The target is a Nudix hydrolase domain-containing protein from the Terrabacteria group.

Target sequence: MVVSAGLLLHRTGPSGPEVFLAHMGGPFWRNRPRAWSIPKGLVEAGEQPDATALREFAEEIGVPAPVGAADLTDLGEFRQASGKRVRVFAAAASGFSVDTVRSNTVRLELPRGSGRFVEVPEVDDARWVGVDQARELVVAGQVPALDALVALGS

Starting binder: MTRQEELIQLMDDTAFDIQSDAFTISRQNGGRQLVLVHLFEGPDGVSEDLRMTISPELSPKNAESVEARAARFFELQGELREERRKAQ

Here is the predicted structure of the unmutated complex.
């Protein structure tokens, strides 16, 4: 079974705790209600999940994660609707911000079968979101990870 | 939340995971994409079809994982179609 690892950055915002989320790129997701995710990706052979979380953050967001392995709290593993398992690490990052996401792109054939290709970014937006709003925006299987973060700070 | 709404959410979440994995695998394979080529939007805004192009260089483990998630998507689609038939 293939495992992913993700980095859930959090901070204290003016209206309560906030988390850093990434929006899925491409035209289909532009108007979908749950198109946001904890930055995450597949664990490579021989890689530890905490190293994966840090590496995938940098690859998806386009800037290094503002924390190192020693700053991470392991929230455990969470199962998503597809059967995907995600190991989630939390870290506080009060001073971190991103003005513009520079994510890698892939070529998609659009329209299908046309021979025409467009460049689609993997992540097309990333921002701080209040935790209550985040529960409505993330892939539903990630809501338990947000709850685990909140429970940690209680 | 109605059962139909629940199935729509599960299908979206599954499609999200498939596309997310395809991007990651593409990066790991030097940009040779596993492509989530097309998601068709149905009358309720739900993905009604999913198409993938699988690279020959894709590892057996990654191929199995992608295929399992695609199977999940189509299982949910079948359940949604049945729920819609019951509502008629």

Nothing here is measured in a lab: structures and outcomes alike are computer predictions.

## Round 1: F40E

The binder's Phe40, on strand 1, rests against target Arg112. With glutamate there, predicted affinity increases, and this becomes the working design. Glu40 only grazes target Phe28, while binder Glu48 gains a salt bridge to target Arg32. An acid may suit the nearby target arginines even without pairing directly.

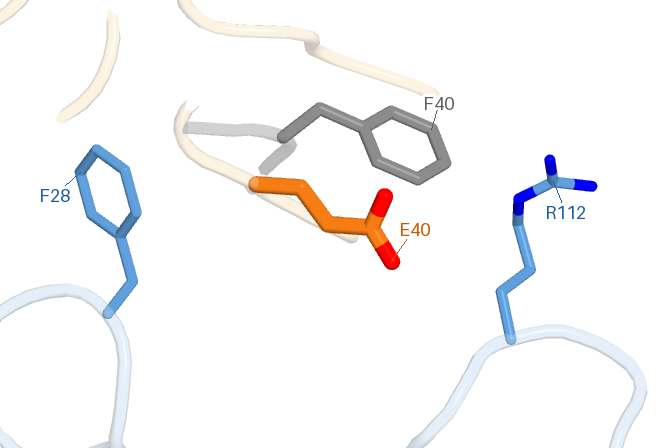
F40E with target Phe28 and Arg112, showing the old side chain in gray, the new in orange and target residues in blue. In every panel, a dashed line is a polar contact in that particular model; the text follows the consensus of the predictions, so the two can differ.

## Round 2: D12W/D21Q

On binder helix 1, Asp12 forms a salt bridge with target Arg32, while Asp21 pairs with target Lys84 and touches Leu42. The double edit underperforms in silico and is dropped. Trp12 lies against target Trp29 and Arg32, and Gln21 hardly reaches Lys84. Losing the charge pairs probably outweighs the added packing, though neither edit is isolated.

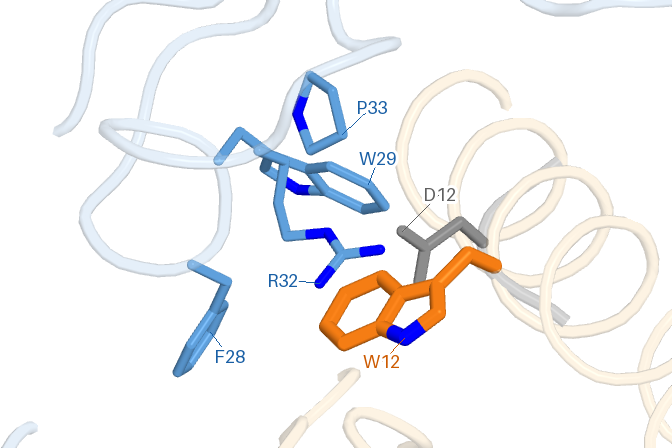
D12W with target Phe28, Trp29, Arg32 and Pro33.

## Round 3: D17L

Asp17, midway along binder helix 1, hydrogen-bonds to target Gln80 and Ser82 and sits against Lys84. Predicted affinity decreases sharply with leucine, so Asp17 stays. The variant has no reliable pose from which to read contacts. A plausible cause is that leucine cannot hydrogen-bond to this polar patch.

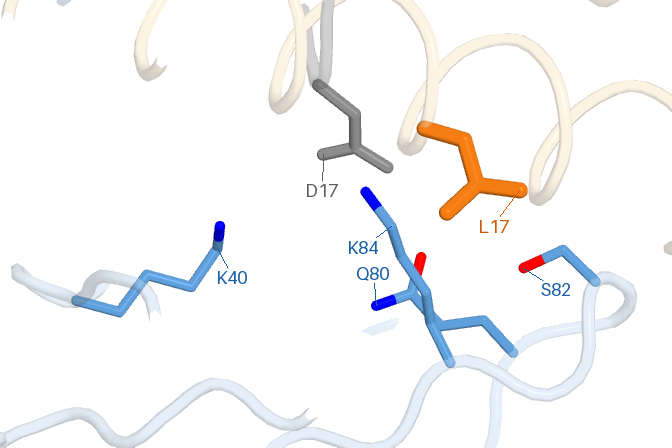
D17L with target Lys40, Gln80, Ser82 and Lys84.

## Round 4: E40S

Serine replaces binder Glu40, which makes only glancing contact with target Phe28. The variant is inferior by the score and is set aside. Ser40 brushes Phe28 just as lightly, and binder Gln33 loses its hold on target Val106 and Arg107. Local contacts explain little, but the missing negative charge may matter.

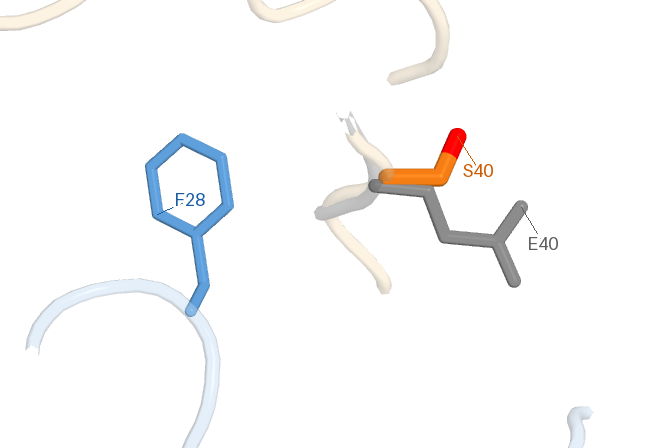
E40S beside target Phe28.

## Round 5: D21F

This edit puts an aromatic ring where binder Asp21 meets target Leu42 and Lys84. The modelled interface deteriorates badly, and Asp21 is retained. Phe21 scarcely reaches Leu42, the pose shifts, and binder Gln9 lets go of target Arg34. As in round 2, loss of the Lys84 salt bridge is a likely contributor.

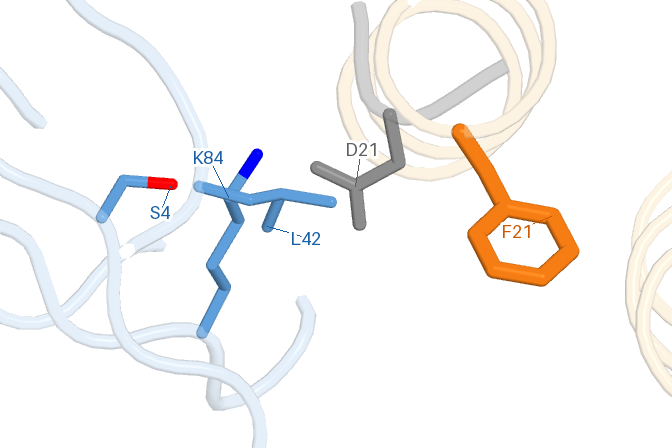
D21F with target Ser4, Leu42 and Lys84.

## Round 6: H38W

His38, on binder strand 1, hydrogen-bonds to the backbone of target Glu109 and leans on Arg112. Tryptophan underperforms in silico and is not kept. It contacts target Leu110 instead, and binder Gln33 separates from target Val106 and Arg107. The larger ring probably cannot reproduce histidine's hydrogen-bond geometry.

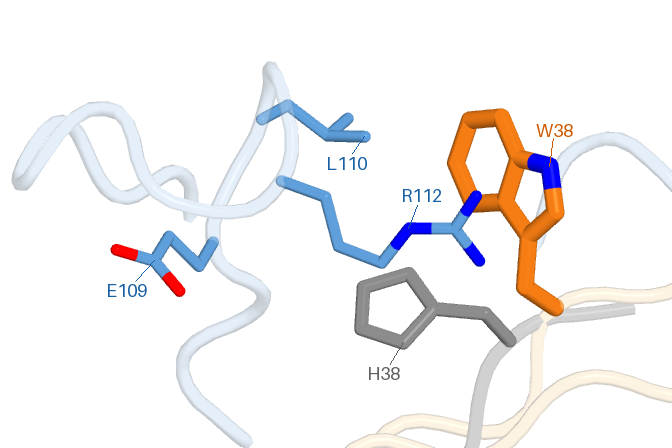
H38W with target Glu109, Leu110 and Arg112.

## Round 7: H38F

Phenylalanine now replaces binder His38, the partner of target Glu109 and Arg112. Predicted affinity decreases, leaving histidine in place. Phe38 lies against target Glu109 and Leu110 but offers no side-chain hydrogen bond. Both replacements suggest that this bond is worth more than extra hydrophobic surface.

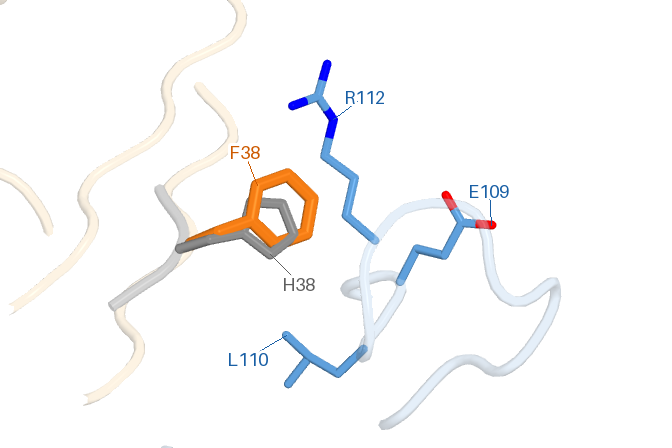
H38F with target Glu109, Leu110 and Arg112.

## Round 8: L39V/R69M

Binder Leu39, on strand 1, touches target Phe28 and Trp29. Arg69, on binder helix 2, hydrogen-bonds to target Ser82 and lies against Lys84. The modelled interface improves, and both edits join the working design. Val39 keeps the Phe28 contact, and Met69 rests on Ser82. Removing a positive charge beside Lys84 may help, but the credit cannot be divided between the edits.

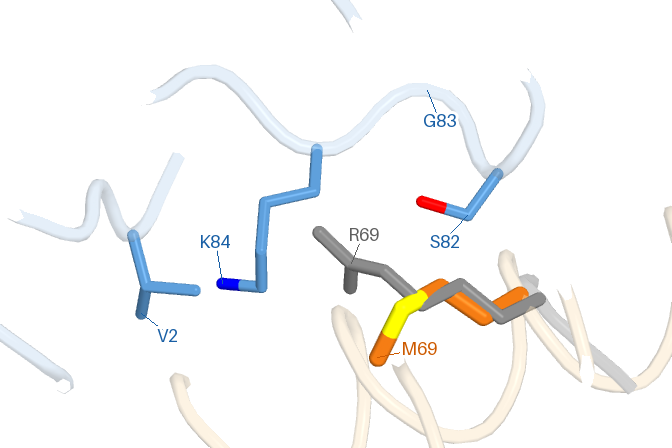
R69M with target Val2, Ser82, Gly83 and Lys84.

## Round 9: Q19R

On binder helix 1, Gln19 touches target Met24 and hydrogen-bonds to Trp29. Arginine is far inferior by the score and is discarded. It keeps the Met24 contact but bonds to the backbone of target Gly25 instead of Trp29, while binder Phe23 loses Met24. A longer, charged side chain seems ill suited to this largely nonpolar spot.

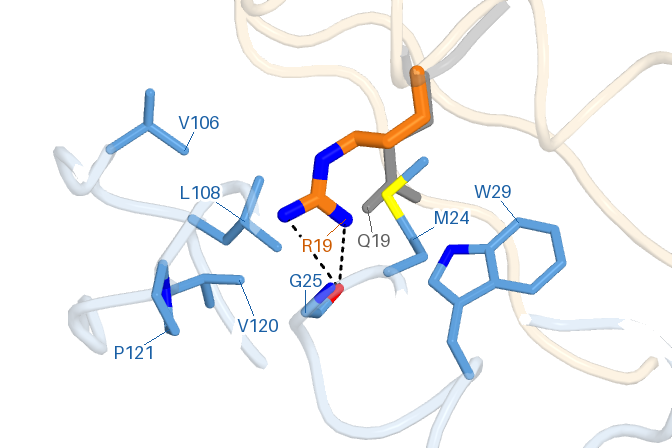
Q19R with target residues including Met24, Gly25 and Trp29.

## Round 10: D12L

Binder Asp12, the salt-bridge partner of target Arg32, becomes leucine. A large decrease in predicted affinity follows, so the aspartate stays. Leu12 contacts target Phe28, and binder Gln9 loses its hydrogen bond to target Arg34. As with tryptophan, hydrophobic contact appears a poor substitute for the charge pair.

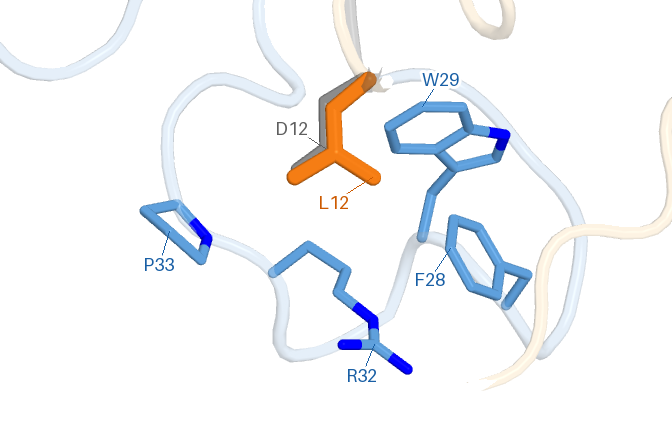
D12L with target Phe28, Trp29, Arg32 and Pro33.

## Round 11: E41H/N62G

Glu41 on binder strand 1 skims target Phe28, and Asn62 on binder helix 2 skims target Val2. Together the edits underperform heavily in silico, and neither is kept. His41 just reaches target Arg32, while Gly62 has no stable contact. Such light contacts explain little; the lost negative charge or a helix loosened by glycine could be responsible.

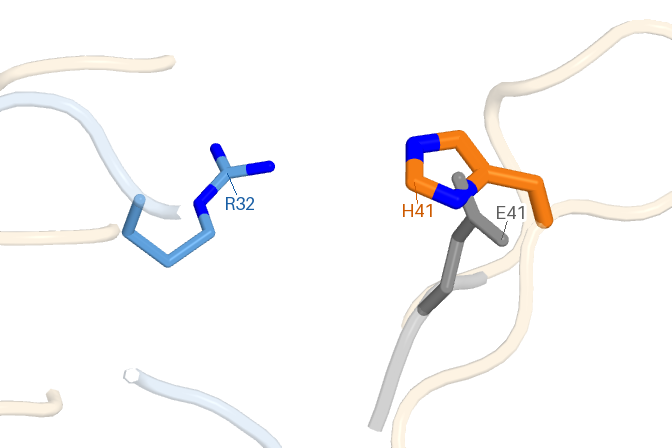
E41H near target Arg32, with the old binder overlaid on the new pose.

## Round 12: E40R/M69I

Binder Glu40 lightly touches target Phe28, and binder Met69 sits on target Ser82. With both replaced, the modelled interface deteriorates greatly, and the working design stands. Ile69 still meets Ser82, but Arg40 finds no lasting partner. Charge reversal near target Arg112 would fit the earlier results at position 40, although isoleucine may share the blame.

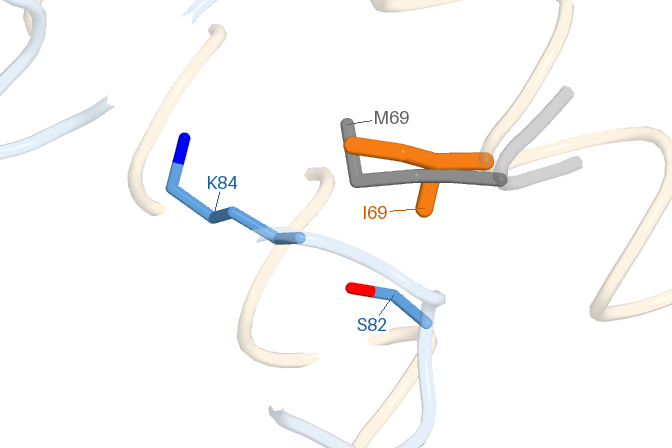
M69I with target Ser82 and Lys84.

## Round 13: E41K

Lysine replaces binder Glu41, at the fringe of target Phe28. Predicted affinity decreases steeply, and the edit is dropped. Lys41 makes no persistent target contact. Alongside round 11, this suggests that the acid acts at a distance, perhaps by attracting target Arg32, which lysine would repel.

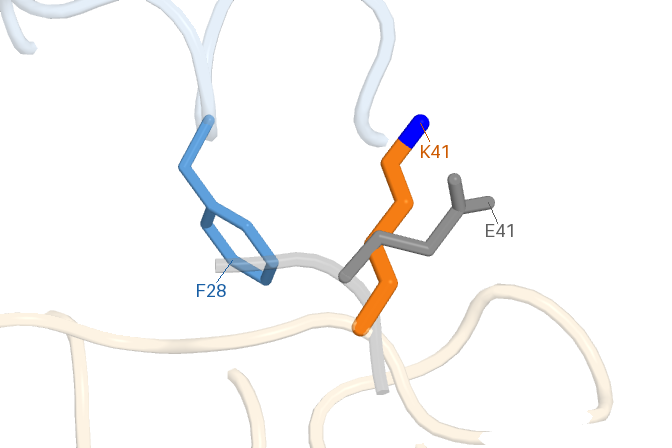
E41K beside target Phe28.

## Round 14: E48P

Glu48, on binder strand 2, lies against target Phe28. The proline variant outperforms the working design in silico and replaces it. Pro48 keeps that contact, while binder Gln19 and Phe23 gain packing against target Trp29 and Leu108, respectively. Proline may stiffen the backbone while offering the aromatic ring a nonpolar face.

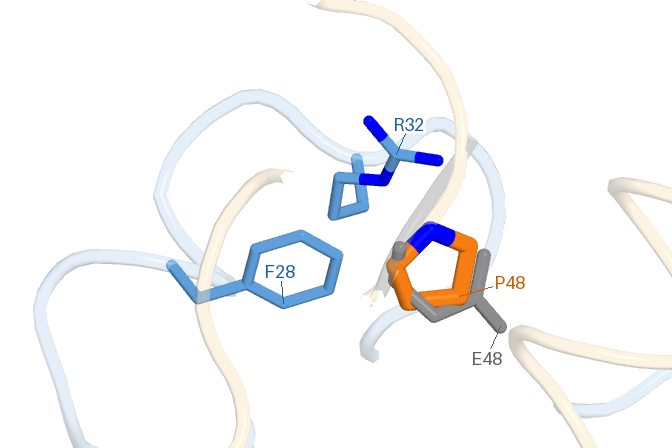
E48P with target Phe28 and Arg32.

## Round 15: I25A/V39S

Ile25, on binder helix 1, contacts target Leu42, and binder Val39 contacts target Phe28. By the score, the pair of edits is much inferior and is not carried forward. Ala25 falls short of Leu42, whereas Ser39 touches both Phe28 and Trp29 of the target. Each edit removes hydrophobic surface, so either could account for the loss.

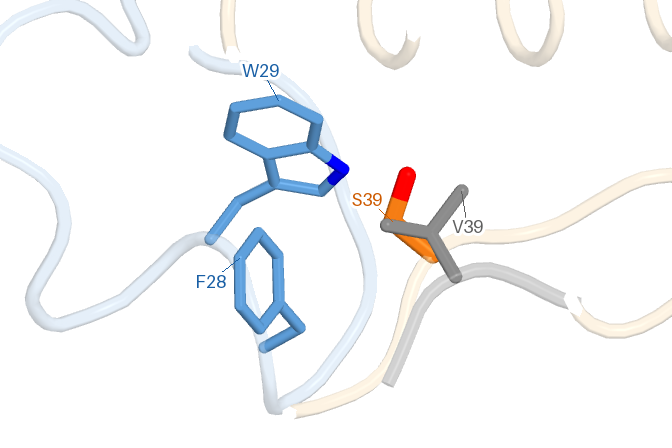
V39S with target Phe28 and Trp29.

## Round 16: K61E

Lys61, on binder helix 2, rests on target Val2. Reversing its charge leaves predicted affinity about the same, and lysine stays. Glu61 keeps the contact and adds a hydrogen bond to the backbone of target Met1, while binder Phe23 loses target Leu108. Charge seems to matter little here.

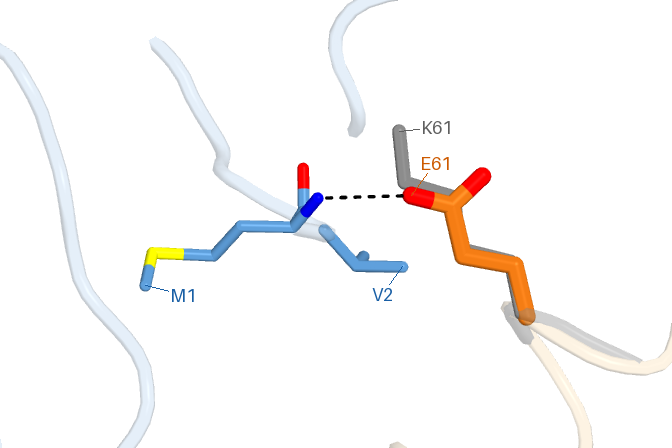
K61E with target Met1 and Val2.

## Round 17: R72K

Further along binder helix 2, Arg72 grazes target Ala81. Lysine performs about equally in silico and is not adopted. It makes the same faint contact with the same charge, which probably explains the tie.

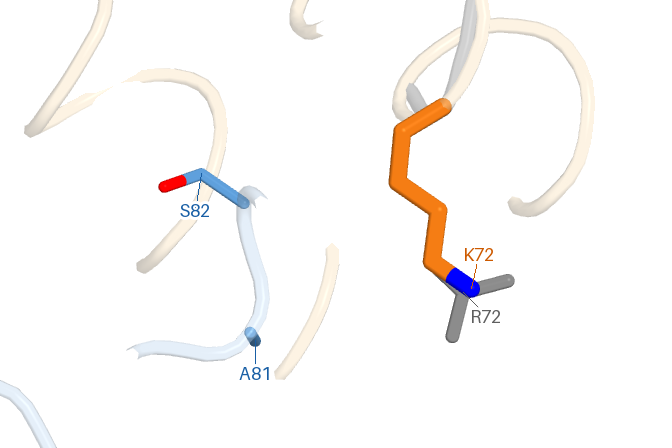
R72K with target Ala81 and Ser82.

## Round 18: E40D

In the working design, binder Glu40 now hydrogen-bonds to the backbone of target Arg112. Aspartate is roughly level by the score, so glutamate remains. Asp40 only brushes target Phe28, Leu110 and Arg112. Losing the bond at no clear cost suggests that negative charge matters more than reach.

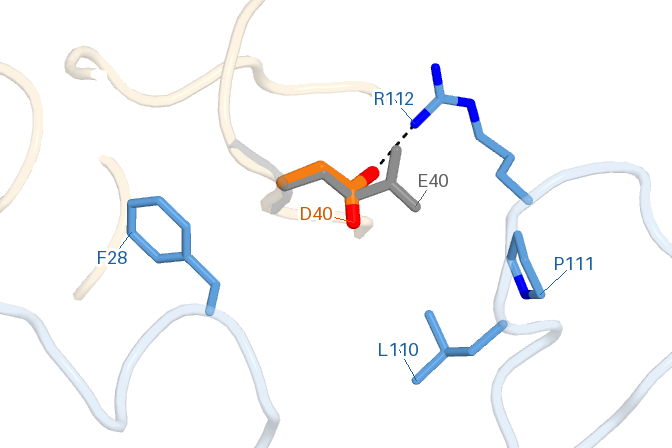
E40D with target Phe28, Leu110, Pro111 and Arg112.

## The final design

The best design carries L39V/F40E/E48P/R69M. It far outperforms the starting binder in silico, and its interface is predicted with confidence.

Final sequence: MTRQEELIQLMDDTAFDIQSDAFTISRQNGGRQLVLVHVEEGPDGVSPDLRMTISPELSPKNAESVEAMAARFFELQGELREERRKAQ

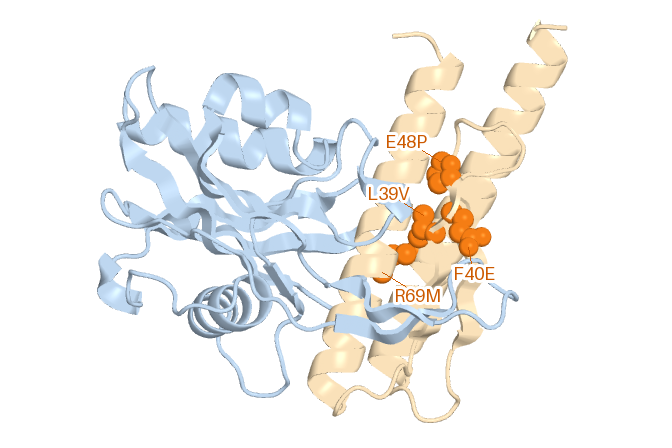
The final complex, with the target in pale blue, the binder in pale orange and side chains that differ from the start as orange spheres.

## What this target wants

The predictions favor a binder whose first helix meets the target's basic residues with acids: Asp12 for target Arg32, Asp17 for target Lys40 and the polar Gln80 and Ser82, and Asp21 for target Lys84. Neutral Gln19 on that helix suits target Met24 and Trp29. In the model, binder Phe16 and Phe23 also pack broadly, and binder Arg27 pairs with a cluster of target glutamates, though no edit tests these three.

On the binder's strands, the predictions favor His38 for its bond to the target backbone, acids at 40 and 41, and compact nonpolar Val39 and Pro48 against target Phe28. On helix 2, Met69 is supported only jointly with Val39, while positions 61 and 72 tolerate the swaps tried.

The predictions argue against hydrophobic replacements for the helix 1 aspartates, larger aromatics at 38, positive charge at 19, 41 and probably 40, and trimming positions 25 and 39 together.